# Helices against a sheet: minibinder variants for the thioesterase YigI

A protein surface that mixes oily and charged groups poses an awkward problem: covering the first is favorable, but stripping water from the second is costly. The site considered here, on the medium/long-chain acyl-CoA thioesterase YigI from Burkholderiales, is such a surface. Its strands display leucine, valine and phenylalanine alongside arginine and lysine, next to a short polar loop.

Target sequence: MTLEHNESLSVKNPYLEWMGMTLKEWSPGYAEMHLPVSKRLGNRTGRVHGGVICTLLDSVSGYSGLYAPPGSPELHSLTLSLTTNFLDSRDGKVLVGKGYVERKGRSVFFTRAEVWVDDDLLVATAVGTFKYIRQR

Starting minibinder, 94 residues: GESEYRRKIRKIRRKLEKIKRKAQENGFQSLVLLIEDIYSAADNKDAEDLKIIAFALYEMKKSNAGNPVFVRLALQIARLAQEAARVADEENAS

Backbone model:
Amino acid sequence: MTLEHNESLSVKNPYLEWMGMTLKEWSPGYAEMHLPVSKRLGNRTGRVHGGVICTLLDSVSGYSGLYAPPGSPELHSLTLSLTTNFLDSRDGKVLVGKGYVERKGRSVFFTRAEVWVDDDLLVATAVGTFKYIRQR
Amino acid sequence: GESEYRRKIRKIRRKLEKIKRKAQENGFQSLVLLIEDIYSAADNKDAEDLKIIAFALYEMKKSNAGNPVFVRLALQIARLAQEAARVADEENAS
Repeated sequence: MTLEHNESLSVKNPYLEWMGMTLKEWSPGYAEMHLPVSKRLGNRTGRVHGGVICTLLDSVSGYSGLYAPPGSPELHSLTLSLTTNFLDSRDGKVLVGKGYVERKGRSVFFTRAEVWVDDDLLVATAVGTFKYIRQR
Repeated sequence: GESEYRRKIRKIRRKLEKIKRKAQENGFQSLVLLIEDIYSAADNKDAEDLKIIAFALYEMKKSNAGNPVFVRLALQIARLAQEAARVADEENAS
């Protein structure tokens, strides 16, 4: 059986879905998510709220370590630490998050992540530490 | 050999059980779970995983600098994970 919907995979998280986040690429050690900019994502000045950028960094970091091939059991994680640097800001149409596994153990994995506006301006980075957990 | 390994890990585990109770009392579930991971890694003599768990605890300290109880417990656990890793390295080398 082929997975007919690989081009834009659904995130299985009501909060992320509500924000409009989509998973565009997901492979071992890498995740890429897109989040269209909307008015509800803005702060008082109309620019994207820093909390939204942190959510994207956290989500793409976690997903980068959670890749499961079709037919395999889902993997789940708990964020242990996420350290962010905000580098720039700009209005734009889409936030692009990119997450990379840097090191992986049996119990925990370490990541780096980036958020870009319109895939051409780097606005934030993060390093993260995640723990694999069981879902019951 | 094996009996000495088990004795050394038992001493470390006793210390971790005391810290685990303090973590539970404070609601630090992430620390409780990482202690259980240390037990599993030590049972497998997995020195590399023990070192990775210790590094994760040091990284968590940075994100929790405003909670001195958390920082203190995380550091205690990290040091014991590093000790367990050394014990496992010695056992695996013999």

All structures and effects described here came from a structure prediction model, and binding was never measured.

The binder met the target with helices 2 and 3. Each candidate was made from the running best and compared with it. Target residues are identified as such, and all others belong to the binder.

## S30D + F55Q

S30, on helix 2, grazed target L78 and L80, while F55, on helix 3, lay against target F110. With aspartate at 30 and glutamine at 55, predicted affinity rose, and this candidate became the running best.

D30 settled against target L80. Q55 kept the contact with target F110 and added a hydrogen bond to target R103, which a phenyl ring cannot offer. Either mutation could have contributed.

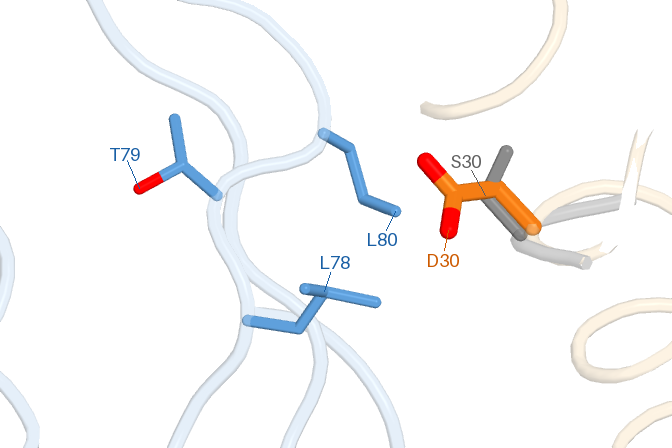
S30D is shown with the old side chain in gray, the new one in orange, and target L78, T79 and L80 in blue. The close-ups each come from a single predicted structure, whose polar contacts are dashed; the text counts only contacts that most of the models share.

## N44S + D49V

N44, on helix 2, only brushed target R106. D49, on helix 3, hydrogen-bonded to the backbone of target R106 and S107 and to that serine's side chain. The double mutant ranked far worse and was dropped.

It could not be placed on the target with confidence. Valine's side chain cannot accept hydrogen bonds, so losing the hold on the loop was the likely cause, although N44S was not tested separately.

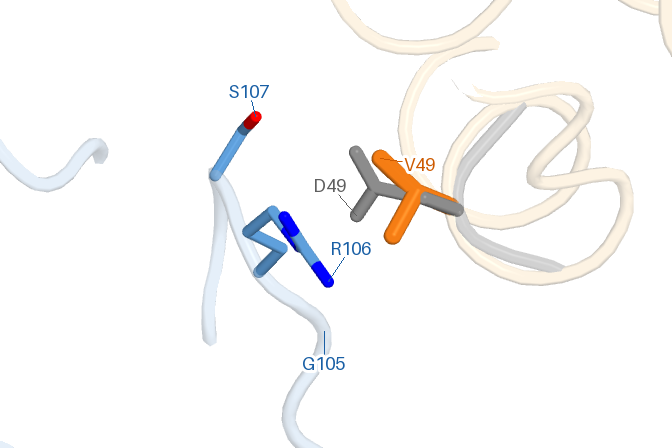
D49V is overlaid on the earlier design's pose, beside target G105, R106 and S107.

## L33F + E48I

L33, on helix 2, rested on target K131, and E48, on helix 3, formed a salt bridge with target R103. The predicted effect of replacing both was negative, so the running best stood.

F33 reached target L78 as well as K131, but I48 had no lasting contact. The added packing may have failed to repay the lost charge pair, or the ring may itself have fitted poorly.

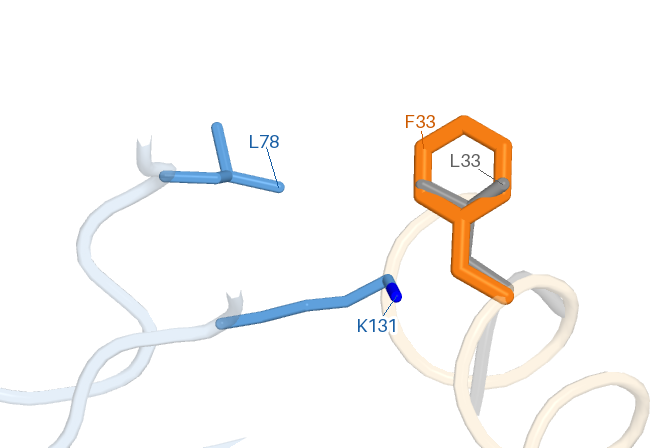
L33F appears with target L78 and K131.

## D37E + A56G

D37, on helix 2, touched target S107 and paired with the charge of target K131. A56, on helix 3, sat against target V108 and F110. The modelled interface deteriorated sharply, and neither mutation was kept.

E37 preserved the salt bridge, but G56 made only faint contact and the binder shifted. Despite some new packing along helix 2, E48 lost its bridge to target R103. Glycine removes a methyl group and tends to destabilize helices, which could explain the shift, though the longer acid at 37 might also have moved the binder.

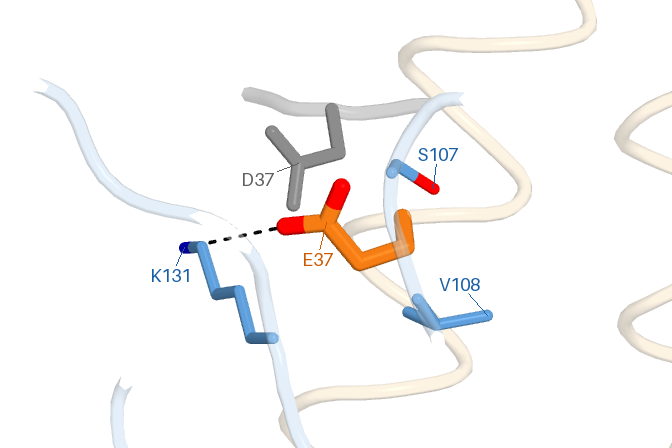
D37E is drawn among target S107, V108 and K131.

## I53G

I53, on helix 3, leaned on target S107. Removing its side chain was predicted to be harmless, but brought no gain and was not carried forward.

G53 made no steady contact, D49 lost its side-chain hydrogen bond with target S107, and I52 left target V108. These contacts appeared dispensable, perhaps because D49 still held the loop's backbone.

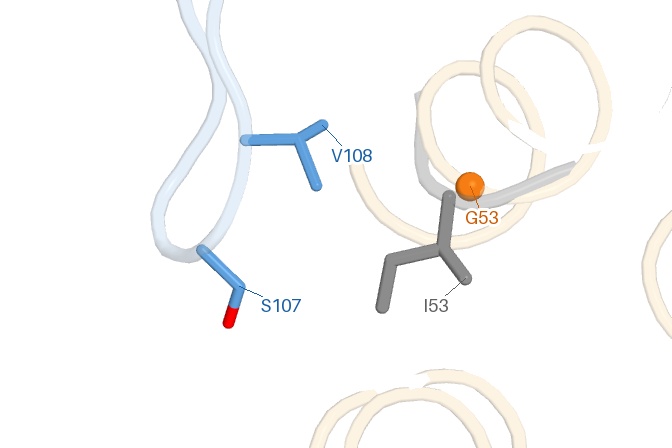
I53G is shown near target S107 and V108.

## E59L

E59, on helix 3, lay just within reach of target S81, F110 and T129. With leucine there, predicted affinity fell steeply, and glutamate stayed.

L59 packed against target F110, while I52 lost touch with target G105. These small changes did not explain so large a penalty. A residue with little direct contact is not necessarily free to change.

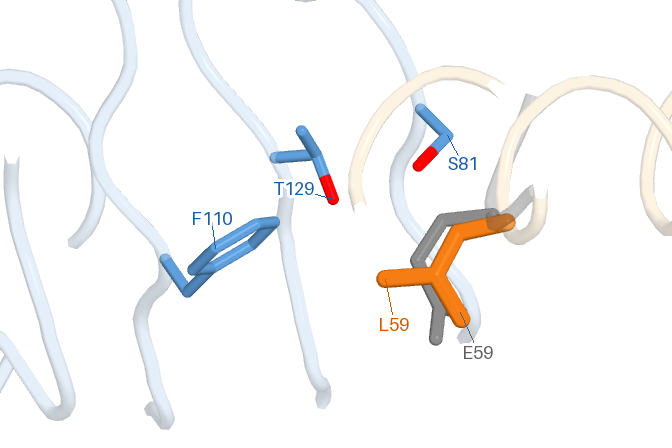
E59L is seen with target S81, F110 and T129.

## Q55F

Q55 hydrogen-bonded to target R103 and touched target F110. Restoring the original phenylalanine, with D30 still present, ranked worse, so Q55 remained.

F55 still met target F110 but lacked the hydrogen bond. This reversal isolated position 55 and showed that glutamine was favored in its own right, probably because an amide suits the border between an aromatic ring and a charged group.

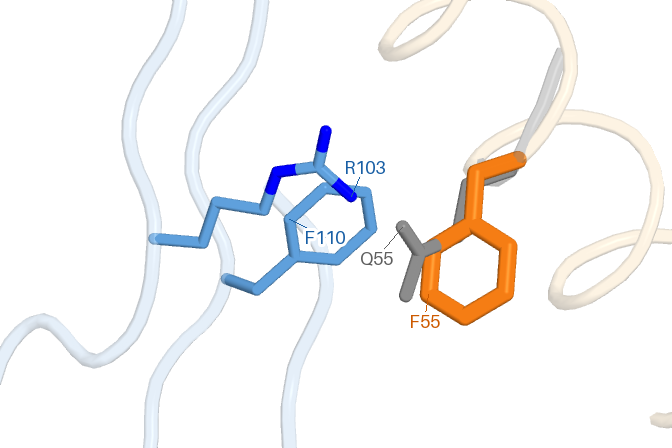
Q55F appears beside target R103 and F110.

## R79E

R79, on helix 4, had no persistent contact with the target. Reversing its charge left predicted affinity essentially unchanged, and the running best was retained.

E79 found no partner either. Added negative charge away from the interface seemed to offer little, even against a site rich in basic residues.

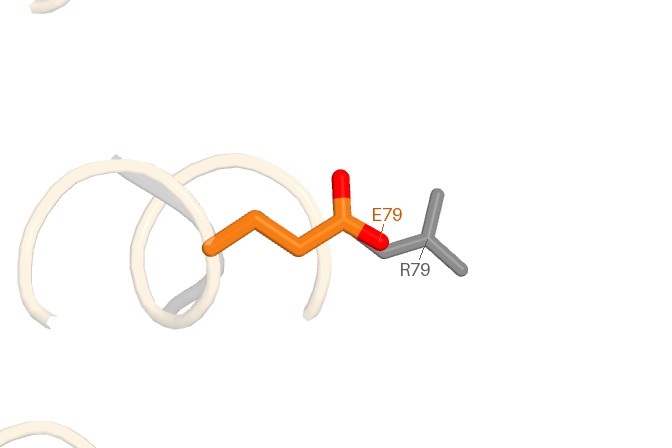
R79E is shown with no target residue close enough to draw.

## N44Q

N44 skimmed target R106, and glutamine extended the same amide by one carbon. The predicted effect was neutral, and the mutation was not adopted.

Q44 remained a glancing neighbor of target R106, while I53 slipped off target S107. Position 44 looked peripheral, which supported the suspicion that D49V had driven the result of N44S + D49V.

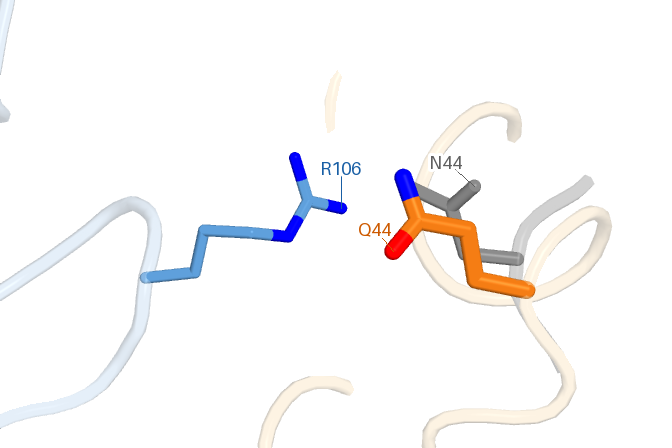
N44Q is drawn next to target R106.

## A56M

The methyl group of A56 faced target V108 and F110. Methionine in its place was predicted to be very harmful and was discarded.

M56 kept those neighbors and also reached target L80, F109 and T129. Q55 and E59 gained packing too, but D30 came away from target L80. The long, flexible side chain may have fitted only by disturbing how the helices sat, a reminder that more contact need not mean a better fit.

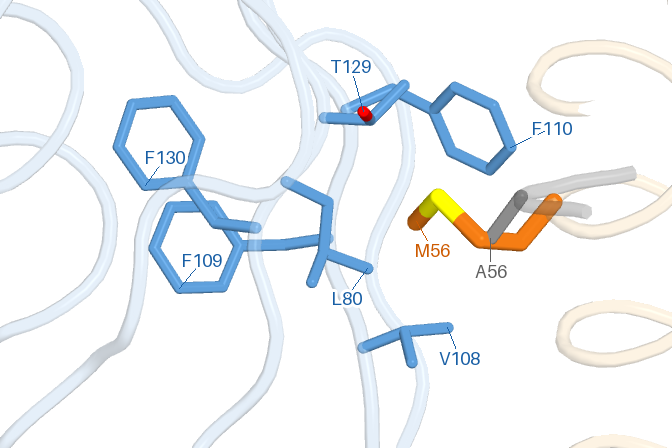
A56M is shown among target L80, V108, F109, F110, T129 and F130.

## D49E

D49 lay against target R106 and hydrogen-bonded to the target loop at R106 and S107. Lengthening it to glutamate improved the modelled interface, giving a new running best.

E49 made the same hydrogen bonds. Elsewhere, Q55 gained packing against target R103, while I52 left target V108 and I53 left target S107. The extra reach may have let helix 3 settle differently with the carboxylate still anchored, although the contacts gave no clear reason for the gain.

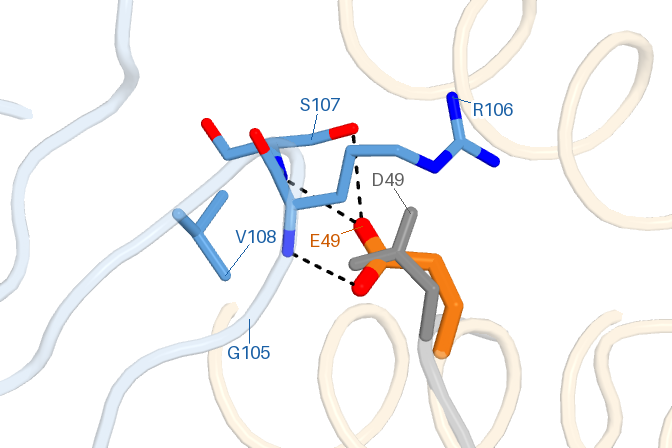
D49E appears alongside target G105, R106, S107 and V108.

## A56L + M60Y

A56 touched target V108 and F110, and M60, a turn along helix 3, covered target L80. With both enlarged, the candidate ranked about level with the running best and did not replace it.

L56 added contact with target T129, and Y60 with target S81, while I52 lost target F110. Size alone therefore could not account for the A56M result. Leucine's branched shape may have fitted better, or Y60 may have offset a cost.

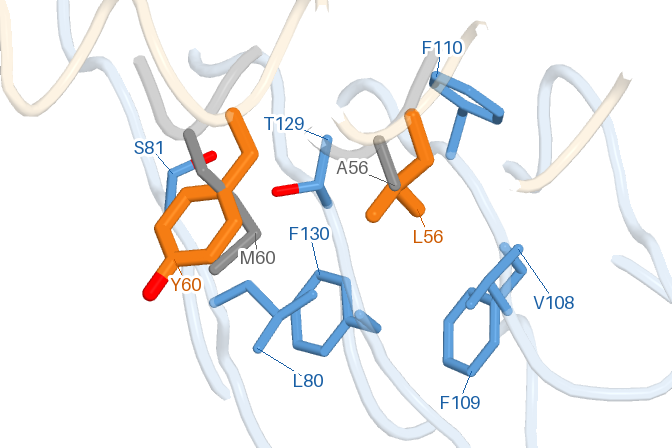
A56L + M60Y is shown with target residues including L80, S81, V108, F110 and T129.

## L33F + E49I

L33 lay along target K131, and E49 supplied the hydrogen bonds to target R106 and S107. The predicted effect of this pair was strongly negative, and it was set aside.

No reliable binding pose emerged. L33F had retained a pose when paired with E48I, so suspicion fell mainly on E49I, which again put a hydrocarbon where the loop had met a carboxylate.

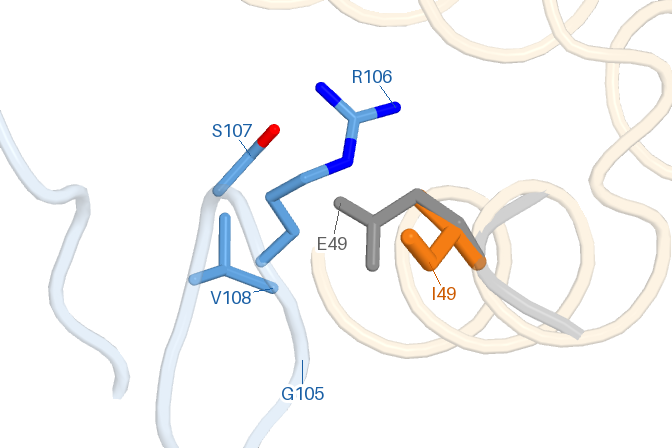
E49I is superimposed on the earlier design's pose, near target G105, R106, S107 and V108.

## D30L

In the running best, D30 made only light contact with target L78 and L80. Predicted affinity fell when it became leucine, so aspartate was kept.

L30 did pack against target L80, as one might expect of neighboring leucines, and the contacts left the loss unexplained. Aspartate may have served the binder's own structure, since it is often favorable near the start of a helix.

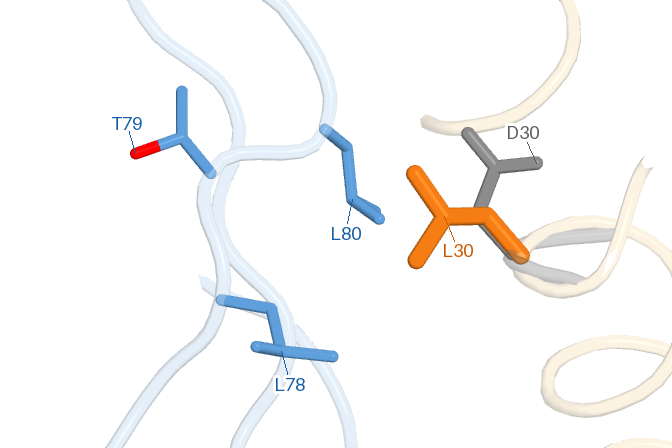
D30L is seen beside target L78, T79 and L80.

## E49D + I52L

E49 held the target loop at R106 and S107, while I52, on helix 3, touched target R103, G105 and F110. Returning to aspartate at 49 with leucine at 52 was predicted to be helpful, and both mutations entered the running best.

D49 kept the loop hydrogen bonds, L52 lay against target R103 and F110, and I53 regained target S107. Q55 lost its contacts with target R103, so that hydrogen bond was evidently not essential. Because aspartate had ranked below glutamate alongside I52, leucine plausibly drove the gain, alone or by suiting the shorter acid, but I52L was never tested by itself.

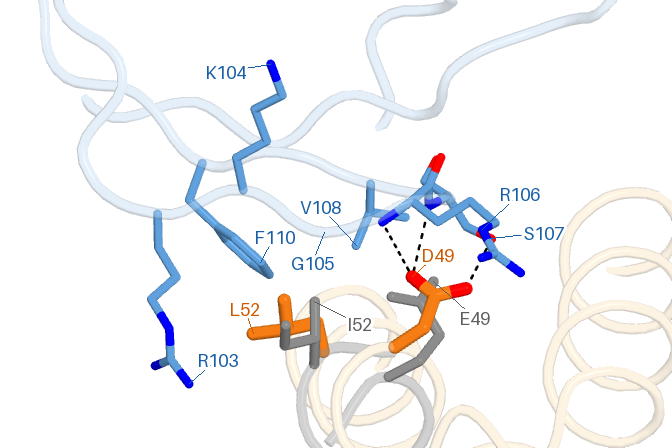
E49D + I52L is drawn with target R103 through V108 and F110.

## D49R + A56Q

D49 was hydrogen-bonded to target R106 and S107, and A56 rested on target V108 and F110. Introducing arginine and glutamine caused a large fall in predicted affinity, leaving the running best in place.

The binder's position became too uncertain to interpret. Arginine would bring positive charge toward target R106, and glutamine would press a polar amide onto a hydrophobic patch. Either mismatch might have been responsible.

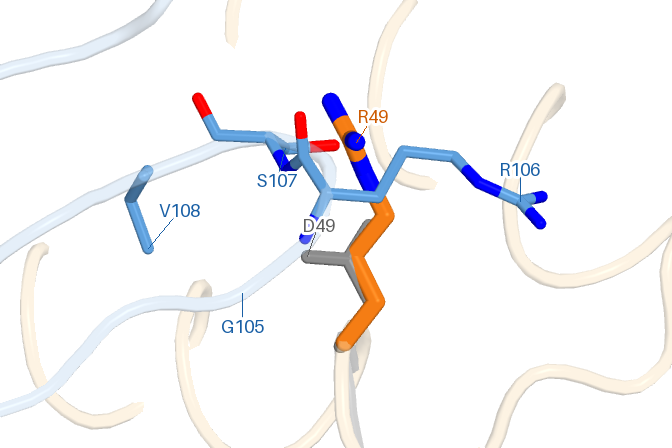
D49R is laid over the earlier design's pose, with target G105, R106, S107 and V108.

## L52W

L52 packed against target R103 and F110. The modelled interface deteriorated with tryptophan at this position, and leucine was retained.

W52 had the same neighbors. D46 gained a salt bridge to target R106, but E48 lost its bridge to target R103. The bulky indole may have crowded that arginine away from E48, at a cost the new pairing did not cover.

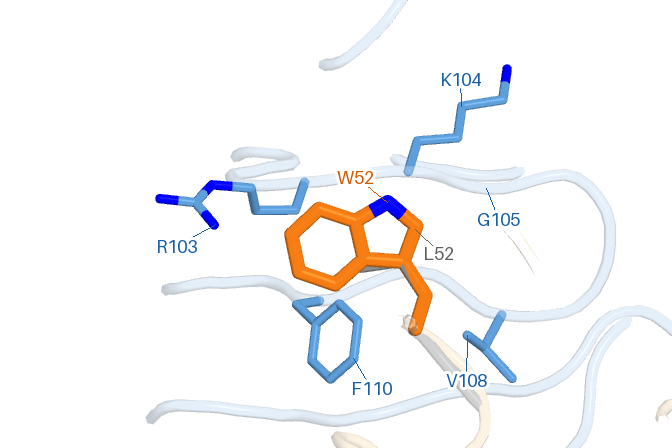
L52W appears with target R103, K104, G105, V108 and F110.

## The resulting design: S30D + I52L + F55Q

The best design overall came from the E49D + I52L candidate. With position 49 back at its original aspartate, it differed from the start by S30D + I52L + F55Q. It ranked far better than the start, and its interface was predicted with confidence.

Final sequence: GESEYRRKIRKIRRKLEKIKRKAQENGFQDLVLLIEDIYSAADNKDAEDLKLIAQALYEMKKSNAGNPVFVRLALQIARLAQEAARVADEENAS

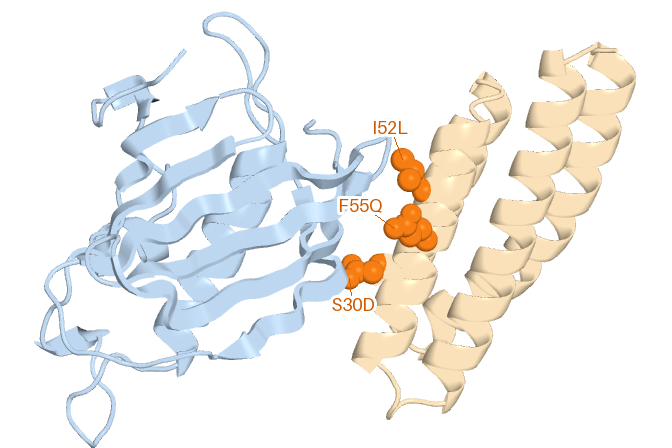
The whole final complex shows the target in pale blue and the binder in pale orange, with side chains that differ from the start as orange spheres.

## What this target wants from a binder

The predictions most consistently favored a carboxylate at binder position 49, hydrogen-bonded to the target loop at R106 and S107. Aspartate and glutamate both served. Every candidate with a hydrophobic or basic residue there lacked a dependable pose, although each carried a second mutation. The favored designs also kept acids at 37 and 48, paired with target K131 and R103 respectively.

Around target V108 and F110, the predictions favored leucine at 52, glutamine over phenylalanine at 55, and alanine at 56, where leucine was tolerated together with Y60. L33, L34 and M60 completed the packing over target K131 and L80. Positions 44, 53 and 79 each tolerated the single mutation tried.

The predictions argued against tryptophan at 52, methionine at 56 and, less certainly, glycine or glutamine at 56. They also disfavored replacing the acids at 30 and 59 with leucine, even though each replacement added hydrophobic contact.